Nanobody mutations at the surface of a Rothia YlxR family protein

The surface covered by this nanobody (VHH) lay on a YlxR family protein from Rothia. It took in a loop, a strand and a short helix near the target's N terminus, along with a later loop and the helix that follows it. Small nonpolar side chains and exposed backbone lay among charged residues there.

Target sequence: MRTCVGCRATEPAQVLTRVALQTVEGSTPAAVFDEQRTLGGRGAWIHPGKDCLDKALKKGAFNRAFRTRVTTDQLVIKT

Starting nanobody: QLQLVETGGGLVKPGGSLRLSCVVSGFTSSSSYMAWVRQAPGKELEWVSSIFIDVGKTRYEDSVKGRFTISTDNAKNTLYLQMSSLKPEDTAVYYCARNDFSDDDIRGHKYHWGQGTQVTVSS

Here is the predicted structure of the unmutated complex.
């Protein structure tokens, strides 16, 4: 079970999308979708789609989940 | 008022097929998330499948992958679960659920549920 950082619902991990940090030396870490669960480190979990992503971005949920400032410009919903 | 009504359950032999339907009425939410969950006798609720309509994504519990297909009609007011290659382990009451994406602390009130439909897979 994992908690969605957008709506705070607890779900089986298979329902949620993993978000992980991608670090580049000298840059603020970027939050990225980790659909195949191949990236290491701390993960955040979120329902797919705009509802929960918009909530998470509005309330700074990824900064809280990763306990550091992160960029979120790569968290884009492709339609 | 959001209402969910499941139909299509029944008794079927192993290897058989059923299609469950869930008619949604009173739709006022912008949420695009719907799911099927089930409860076998004496067991806790188990998530089966989800659909995220706005992004066209579907998710399945491992034991039903390749056997079950979740879908919606064009009007998005009916949710389906096509079940094939049914096994005795699939015997359960199947519920249609819709997540309201509440940020409340009360976990059990994050879903709107139907009354359920019984599926029995037996020789």
């Amino acid at each position: 079970m994992r908690t969605c950082v957008g709506c705070r619902a607890t779900e089986p991990a298979q329902v949620l999308t993993r978000v992980a940090l991608q670090t580049v030396e000298g840059s603020t870490p970027a939050a990225v979708f980790d659909e195949q669960r191949t990236l290491g480190g701390r993960g955040a979990w979120i329902h797919p789609g705009k509802d929960c992503l918009d909530k998470a971005l509005k309330k700074g949920a990824f900064n809280r989940a990763f306990r550091t400032r992160v960029t979120t410009d790569q968290l884009v919903i492709k339609t | 008022q959001l209402q969910l009504v499941e139909t299509g359950g029944g008794l079927v032999k192993p290897g058989g097929s059923l299609r469950l339907s869930c008619v949604v009425s009173g739709f006022t939410s912008s949420s695009s998330y719907m799911a099927w969950v089930r409860q076998a006798p004496g067991k806790e609720l188990e998530w089966v499948s989800s659909i995220f309509i706005d992004v066209g994504k579907t998710r399945y519990e491992d034991s039903v992958k390749g056997r079950f297909t979740i879908s919606t009609d064009n009007a998005k007011n009916t949710l389906y679960l096509q079940m094939s290659s049914l096994k005795p382990e699939d015997t359960a009451v199947y519920y249609c659920a819709r997540n309201d994406f509440s940020d409340d602390d009360i976990r059990g009130h994050k879903y709107h549920w139907g009354q359920g439909t019984q599926v029995t897979v037996s020789s």

Numbering runs sequentially along each chain and follows no antibody scheme. At the start, binder Tyr33, Trp47 and Phe52 gathered around target Val15, while binder Phe101 lay against target Cys7, His47, Asp51 and Cys52. Binder Lys57 and Arg59 paired with target Glu35, and binder Tyr111 reached target Glu11.

All structures and outcomes described here were predicted by a model, and none was measured. Each round mutated the parent, meaning the best design up to that point, and was judged against it.

1. D54Q/Y111R was level with the parent by the score and was not kept. In CDR2, Gln54 preserved the hydrogen bond from Asp54 to the backbone of target Lys50 while removing a negative charge near target Asp51. In CDR3, Arg111 turned a hydrogen bond with target Glu11 into a salt bridge. Both look helpful, and binder Tyr33 gained contacts too. However, binder Phe101 lost its backbone hydrogen bond to target Lys55, and binder Arg59 came near the like charge of target Arg37, so gains and losses may have cancelled.

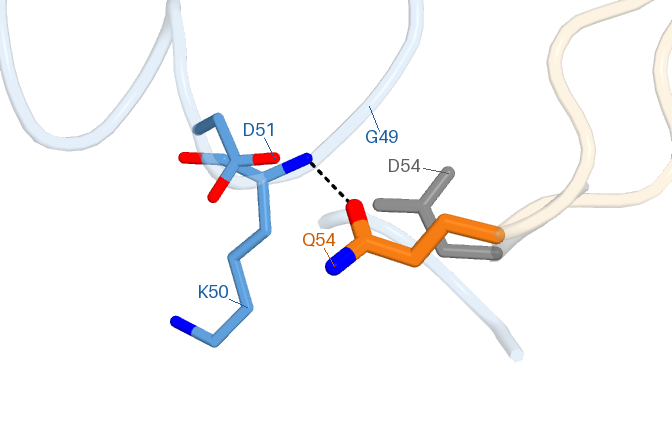
D54Q beside target Gly49, Lys50 and Asp51, with the old side chain in gray, the new one in orange and target residues in blue. In every panel, a dashed line is a polar contact in that particular model; only those that persist from model to model count as bonds in the text.

2. S50R/R107K was disfavored by the calculation. Binder Ser50 had only grazed target Val15, as binder Arg107 had target Thr10, and the variant could not be placed reliably on the target. A long arginine may not fit where the small serine sat, although the two mutations were not separated.

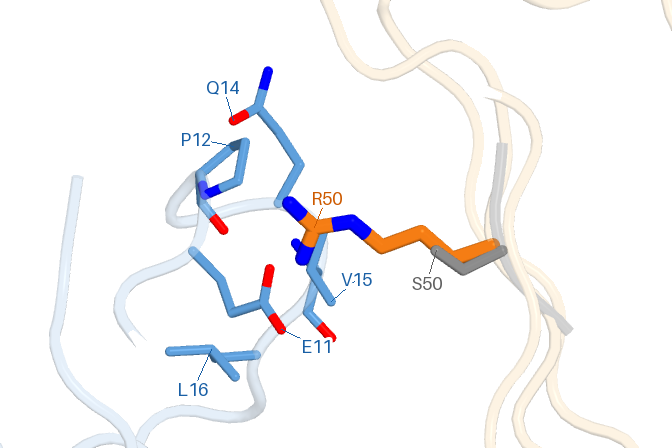
S50R overlaid on the parent's pose, near target Glu11, Pro12, Gln14 and Val15.

3. F101T proved inferior by the score. The ring of binder Phe101 had rested against target Cys7, His47, Asp51 and Cys52, and with threonine no dependable binding arrangement emerged. A short, polar side chain probably cannot span this patch, which joins two separate stretches of the target chain.

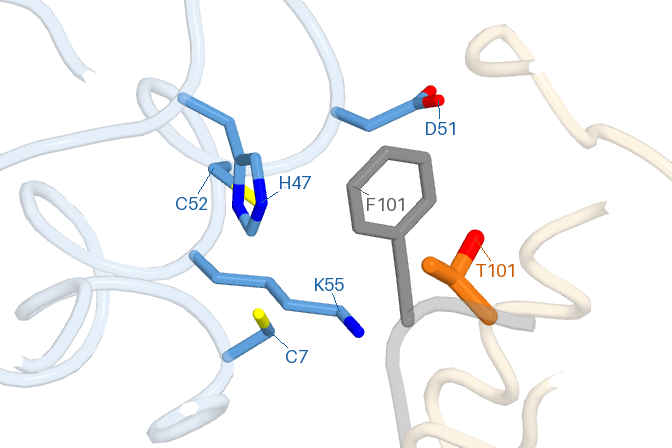
F101T on the parent's pose, with target Cys7, His47, Asp51, Cys52 and Lys55.

4. With R59Y/K110Y, the calculation disfavored the variant and left its position uncertain. Binder Arg59 had hydrogen-bonded to target Thr17 and the Gln14 backbone and formed a salt bridge with Glu35, while binder Lys110 had leaned on target Ala9. Two flexible cations became neutral rings, and either exchange could have been costly.

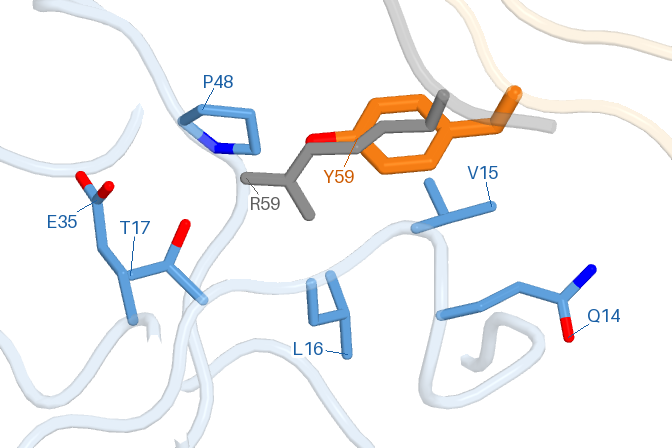
R59Y among target Gln14, Thr17, Glu35 and Pro48.

5. R107D made no real difference to the score, so the parent stayed. Binder Arg107 had brushed target Thr10, whereas Asp107 lay against target Arg8, and binder His109 picked up a contact with target Ala9. Tolerance of a full charge reversal suggests that this side chain contributed little.

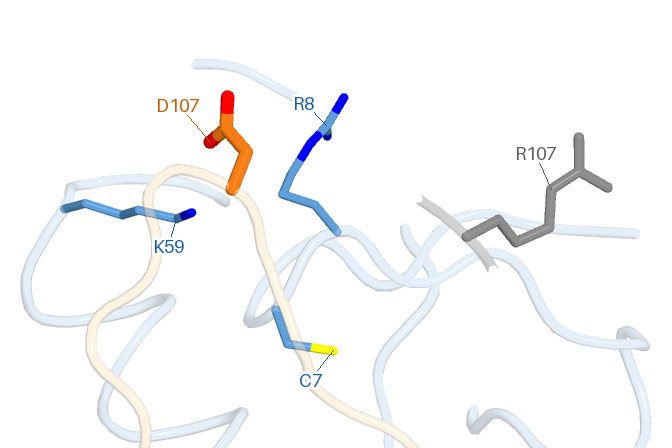
R107D near target Cys7, Arg8 and Lys59, with the parent superposed on the variant's pose.

6. F52Y/F101L came out inferior by the score, with no trustworthy model of the complex. Binder Phe52 had covered target Val15, His47 and Pro48, and tyrosine added a hydroxyl to that ring. Leucine kept binder position 101 hydrophobic but gave up the flat aromatic face. That loss would agree with round 3, though this pair did not isolate it.

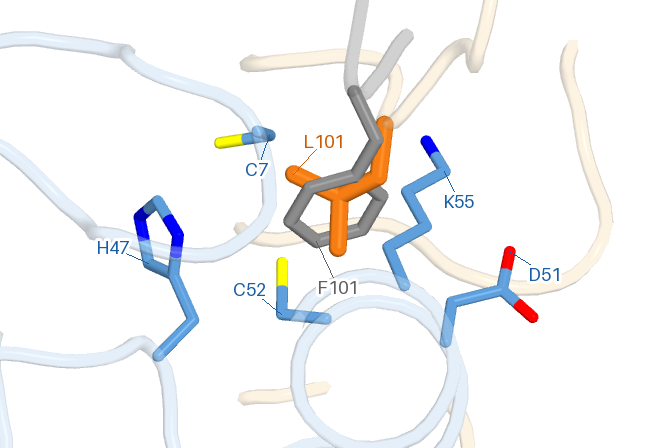
F101L beside target Cys7, His47, Asp51 and Cys52.

7. R59Y, now on its own, was disfavored by the calculation. The nanobody had no well-defined placement, so this half of round 4 was enough to do harm. Tyrosine can donate a hydrogen bond, but it presumably could not replace a guanidinium group that served target Gln14 and Thr17 while balancing the charge of Glu35.

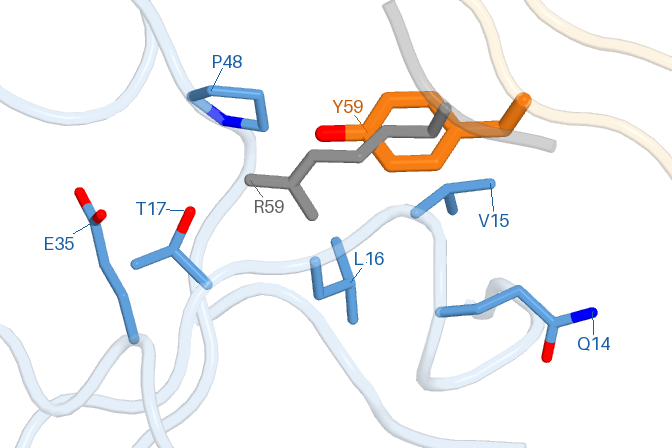
R59Y with target Gln14 through Thr17 and Glu35.

8. R59L/F101M/S102D/Y111A was inferior to the parent by the score, and its binding geometry was unresolved. The binder gave up the polar network of Arg59, the ring of Phe101 and the hydrogen bond from Tyr111 to target Glu11. Aspartate at binder position 102 might have complemented nearby target Lys55, but no single effect could be read from so many changes.

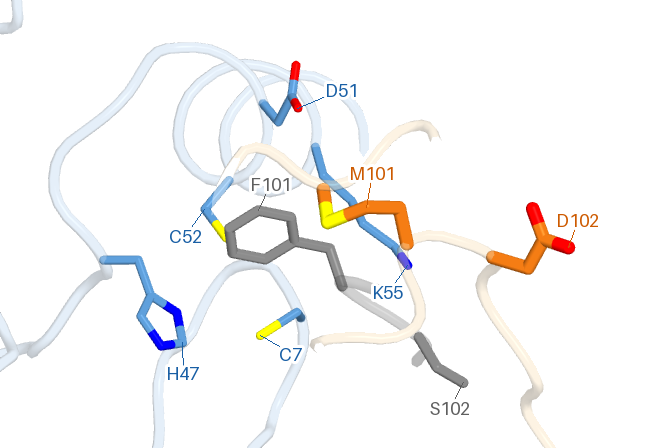
F101M and S102D near target Cys7, His47, Asp51, Cys52 and Lys55.

9. N99L/H109Y was favored by the calculation and became the parent. Binder His109 had made no lasting contact, whereas Tyr109 lay along target Cys7, Arg8 and Ala9. Binder Leu99, like the asparagine before it, only skimmed target Glu11 and His47, and now also Ala9. Target Lys55 traded its hydrogen bond with the binder's Phe101 backbone for one with the Ser102 backbone and gained a salt bridge to binder Asp103, while binder Asp54 lost its bond to target Lys50. The new ring packing is a plausible reason for the gain, but leucine may have shared in it.

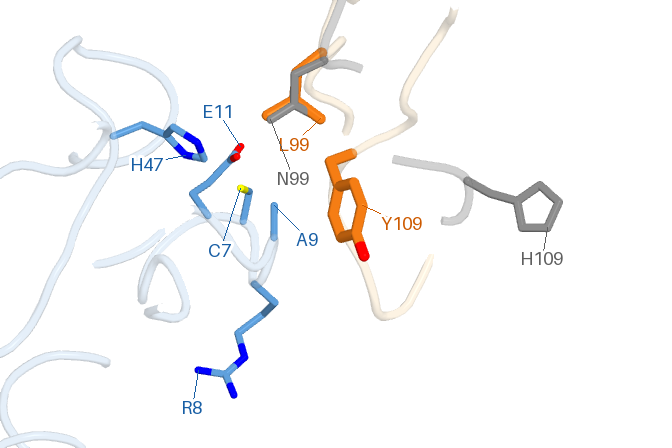
H109Y and N99L with target Cys7, Arg8, Ala9, Glu11 and His47, the earlier binder superposed on the new pose.

10. S102T/Y109W was far inferior by the score and gave no reliable complex. Binder Ser102 had bonded to target Lys55 through its backbone, which threonine could in principle also do, although its branched side chain might alter the loop. Tryptophan may have been too bulky for the place of binder Tyr109 along target Cys7 to Ala9.

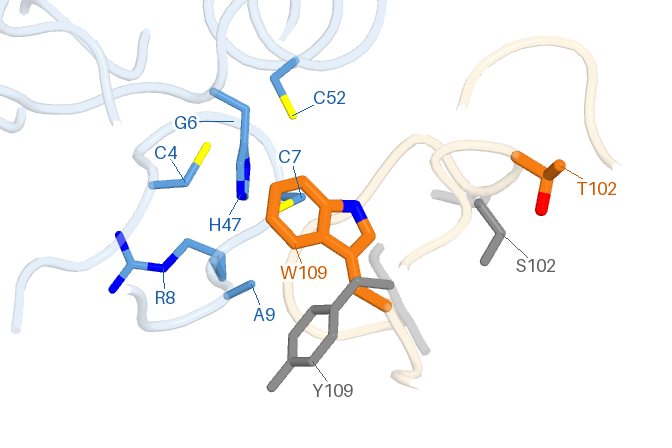
Y109W and S102T on the parent's pose, with target Cys7, Arg8, Ala9, His47 and Cys52.

11. F52N was strongly disfavored by the calculation. Without the binder ring that had covered target Val15, His47 and Pro48, the model settled on no clear arrangement. Asparagine is probably too small and too polar for this largely nonpolar patch.

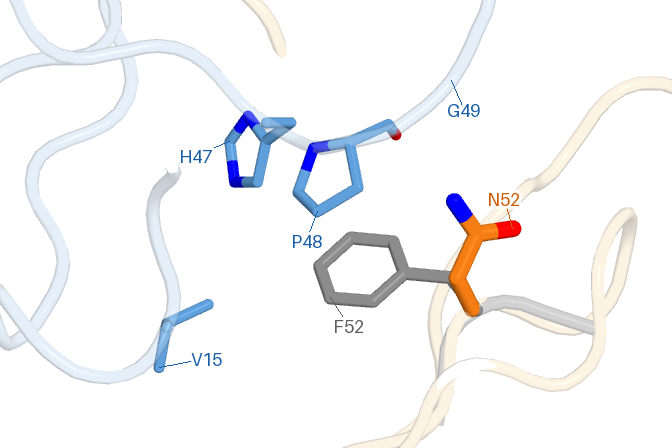
F52N overlaid on the parent's pose, beside target Val15, His47, Pro48 and Gly49.

12. G108T left the design inferior by the score, with its placement in doubt. Binder Gly108 had formed a main-chain hydrogen bond with the backbone of target Cys7. Glycine allows close approach and unusual backbone angles, either of which threonine might have prevented.

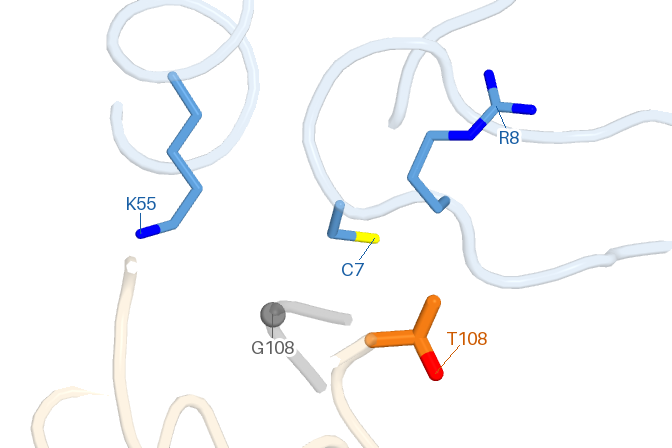
G108T near target Cys7, Arg8 and Lys55.

13. Y111R alone was superior by the score and was carried forward. The binder's hydrogen bond to target Glu11 became a salt bridge, which apparently outweighed the loss of the one between binder Asp103 and target Lys55. The same mutation had brought no net gain in round 1, where both the accompanying D54Q and the different parent could have masked its value.

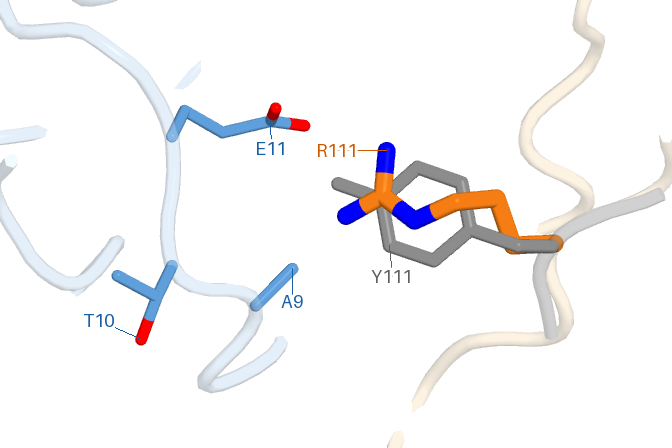
Y111R beside target Ala9, Thr10 and Glu11.

14. For Y109S, the calculation favored the parent over the variant. Binder Tyr109 had covered target Cys7, Arg8 and Ala9, but serine scarcely reached Cys7. The backbone hydrogen bond from binder Gly108 to target Cys7 also disappeared, suggesting that the ring had helped hold this part of CDR3 against the target.

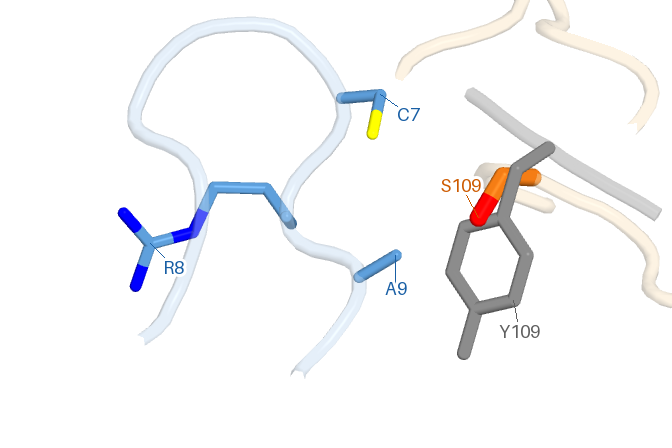
Y109S with target Cys7, Arg8 and Ala9.

15. F52Y/S102Q/R107K/Y109H was superior by the score and took over as parent. Binder Tyr52 stayed against target Val15 and Pro48 and added a hydrogen bond to the Val15 backbone. Binder His109, unengaged in the starting design, now lay on target Cys7 and Ala9 and bonded to the Cys7 backbone. Binder Gln102 kept the backbone bond to target Lys55, and Lys107 had no consistent partner. Elsewhere, binder Ser31 gained a hydrogen bond to target Asp51, and binder Tyr33 shifted from target Val15 to His47 and Gly49. Binder Arg59 let go of the target's Val15 backbone, and binder Phe101 of target His47. No one mutation can take the credit, but F52Y and R107K were evidently acceptable here, which casts more suspicion on their partners in rounds 6 and 2.

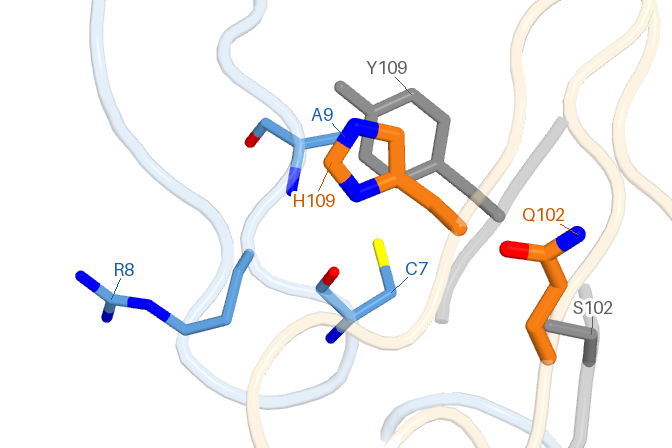
Y109H and S102Q, with target Cys7, Arg8 and Ala9.

16. Y33A/D54E/K107L/R111E was heavily disfavored by the calculation and yielded no credible docking. Alanine removed the binder ring that had lain on target His47, Gly49 and Cys52. Glutamate lengthened binder Asp54, which in this parent bonded to the backbone of target Lys50 and Asp51, without relieving the like charge. Binder Arg111 had engaged target Glu11 and the Thr10 backbone, so reversing its charge probably brought repulsion. Binder Lys107 had no steady contact to lose.

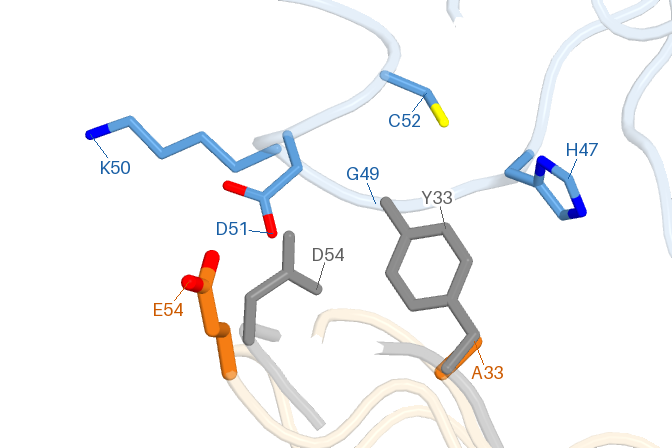
Y33A and D54E on the parent's pose, with target His47 and Gly49 through Cys52.

17. Y33L/R59T fell far below the parent by the score, and the complex could not be modelled with confidence. Binder Arg59 had been bonding to target Thr17 and the backbone of Gln14 and Leu16, pairing with Glu35 and resting on Pro48. Threonine is uncharged and likely too short for those partners, while leucine removed the ring at binder position 33.

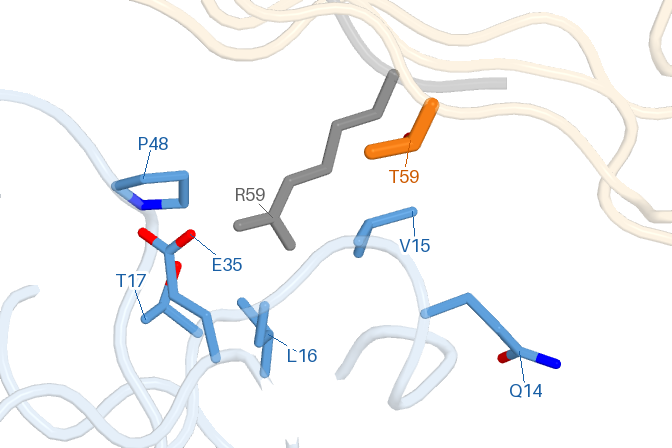
R59T among target Gln14, Leu16, Thr17, Glu35 and Pro48.

18. Y33L/R59G was also disfavored by a wide margin, again without a settled placement. Glycine left nothing of the binder side chain that had reached target Thr17 and Glu35. Because Y33L both times came with the loss of Arg59, the cost of leucine itself remained unknown.

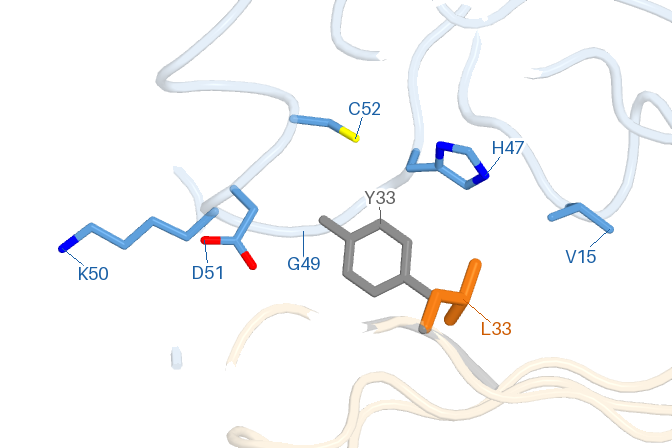
Y33L overlaid on the parent's pose, near target Val15, His47, Gly49 and Cys52.

19. Y33K/H109Q was much inferior by the score, and no convincing binding mode was found. Flexible polar chains replaced two binder rings, one on target His47, Gly49 and Cys52 and the other on target Cys7 and Ala9. Glutamine can mimic some hydrogen bonds of histidine, so lost packing at either site, or the new lysine charge, may explain the result.

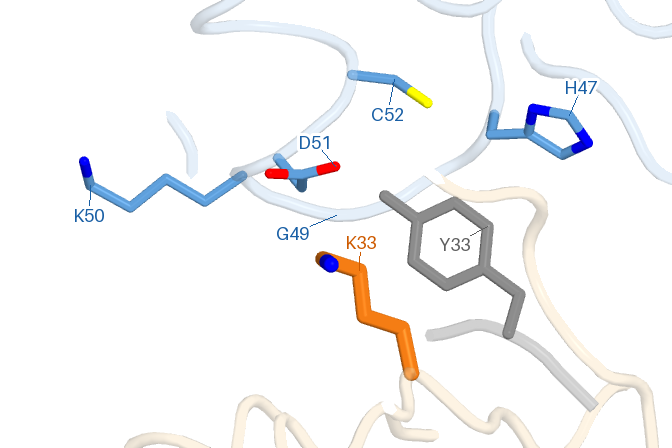
Y33K beside target His47, Gly49, Lys50, Asp51 and Cys52.

The best design overall was the one from round 15, which was far superior to the start by the score and had a confidently predicted interface. It carried F52Y/N99L/S102Q/R107K/Y111R, with position 109 back at histidine.

Final nanobody: QLQLVETGGGLVKPGGSLRLSCVVSGFTSSSSYMAWVRQAPGKELEWVSSIYIDVGKTRYEDSVKGRFTISTDNAKNTLYLQMSSLKPEDTAVYYCARLDFQDDDIKGHKRHWGQGTQVTVSS

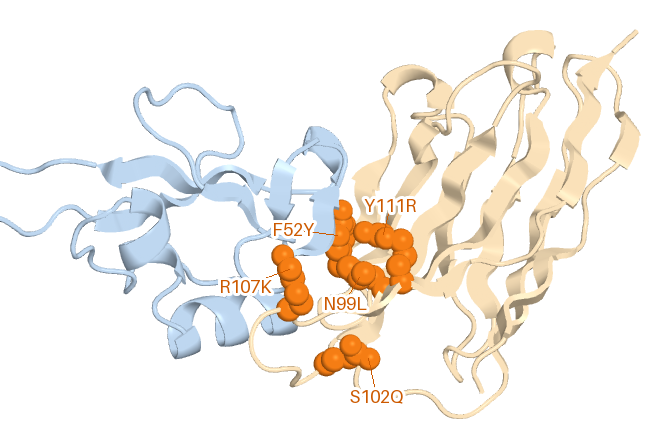
The whole final complex, with the target in pale blue, the binder in pale orange and side chains that differ from the start as orange spheres.

For this target, the predictions favor a binder that lays rings over the small residues and exposed backbone of the site. Binder position 52 did well with phenylalanine or tyrosine over target Val15 and Pro48, and position 101 with phenylalanine against target Cys7, Asp51 and Cys52. Position 109 suited tyrosine or, in the final setting, histidine along target Cys7 and Ala9. Binder Tyr33 also appears worth keeping, although it was only ever changed alongside other residues. Framework Trp47 covered target Pro12, Gln14 and Val15 but was never varied.

Around these rings, the predictions favor arginines facing two of the target's glutamates: binder Arg59 at target Glu35 and binder Arg111 at target Glu11, each also bonding to nearby target backbone. They prefer glycine to threonine at binder position 108, while position 107 accepted either charge. Binder Leu99 and Gln102 belonged to favored combinations, but their separate worth was not established.

The changes to avoid, by the same predictions, are replacing binder Arg59 and shrinking the rings at positions 52, 101 or 109 to small polar side chains. Arginine at binder position 50, tryptophan at 109 and glutamate at 111 are also suspect, on the weaker evidence of combined mutations.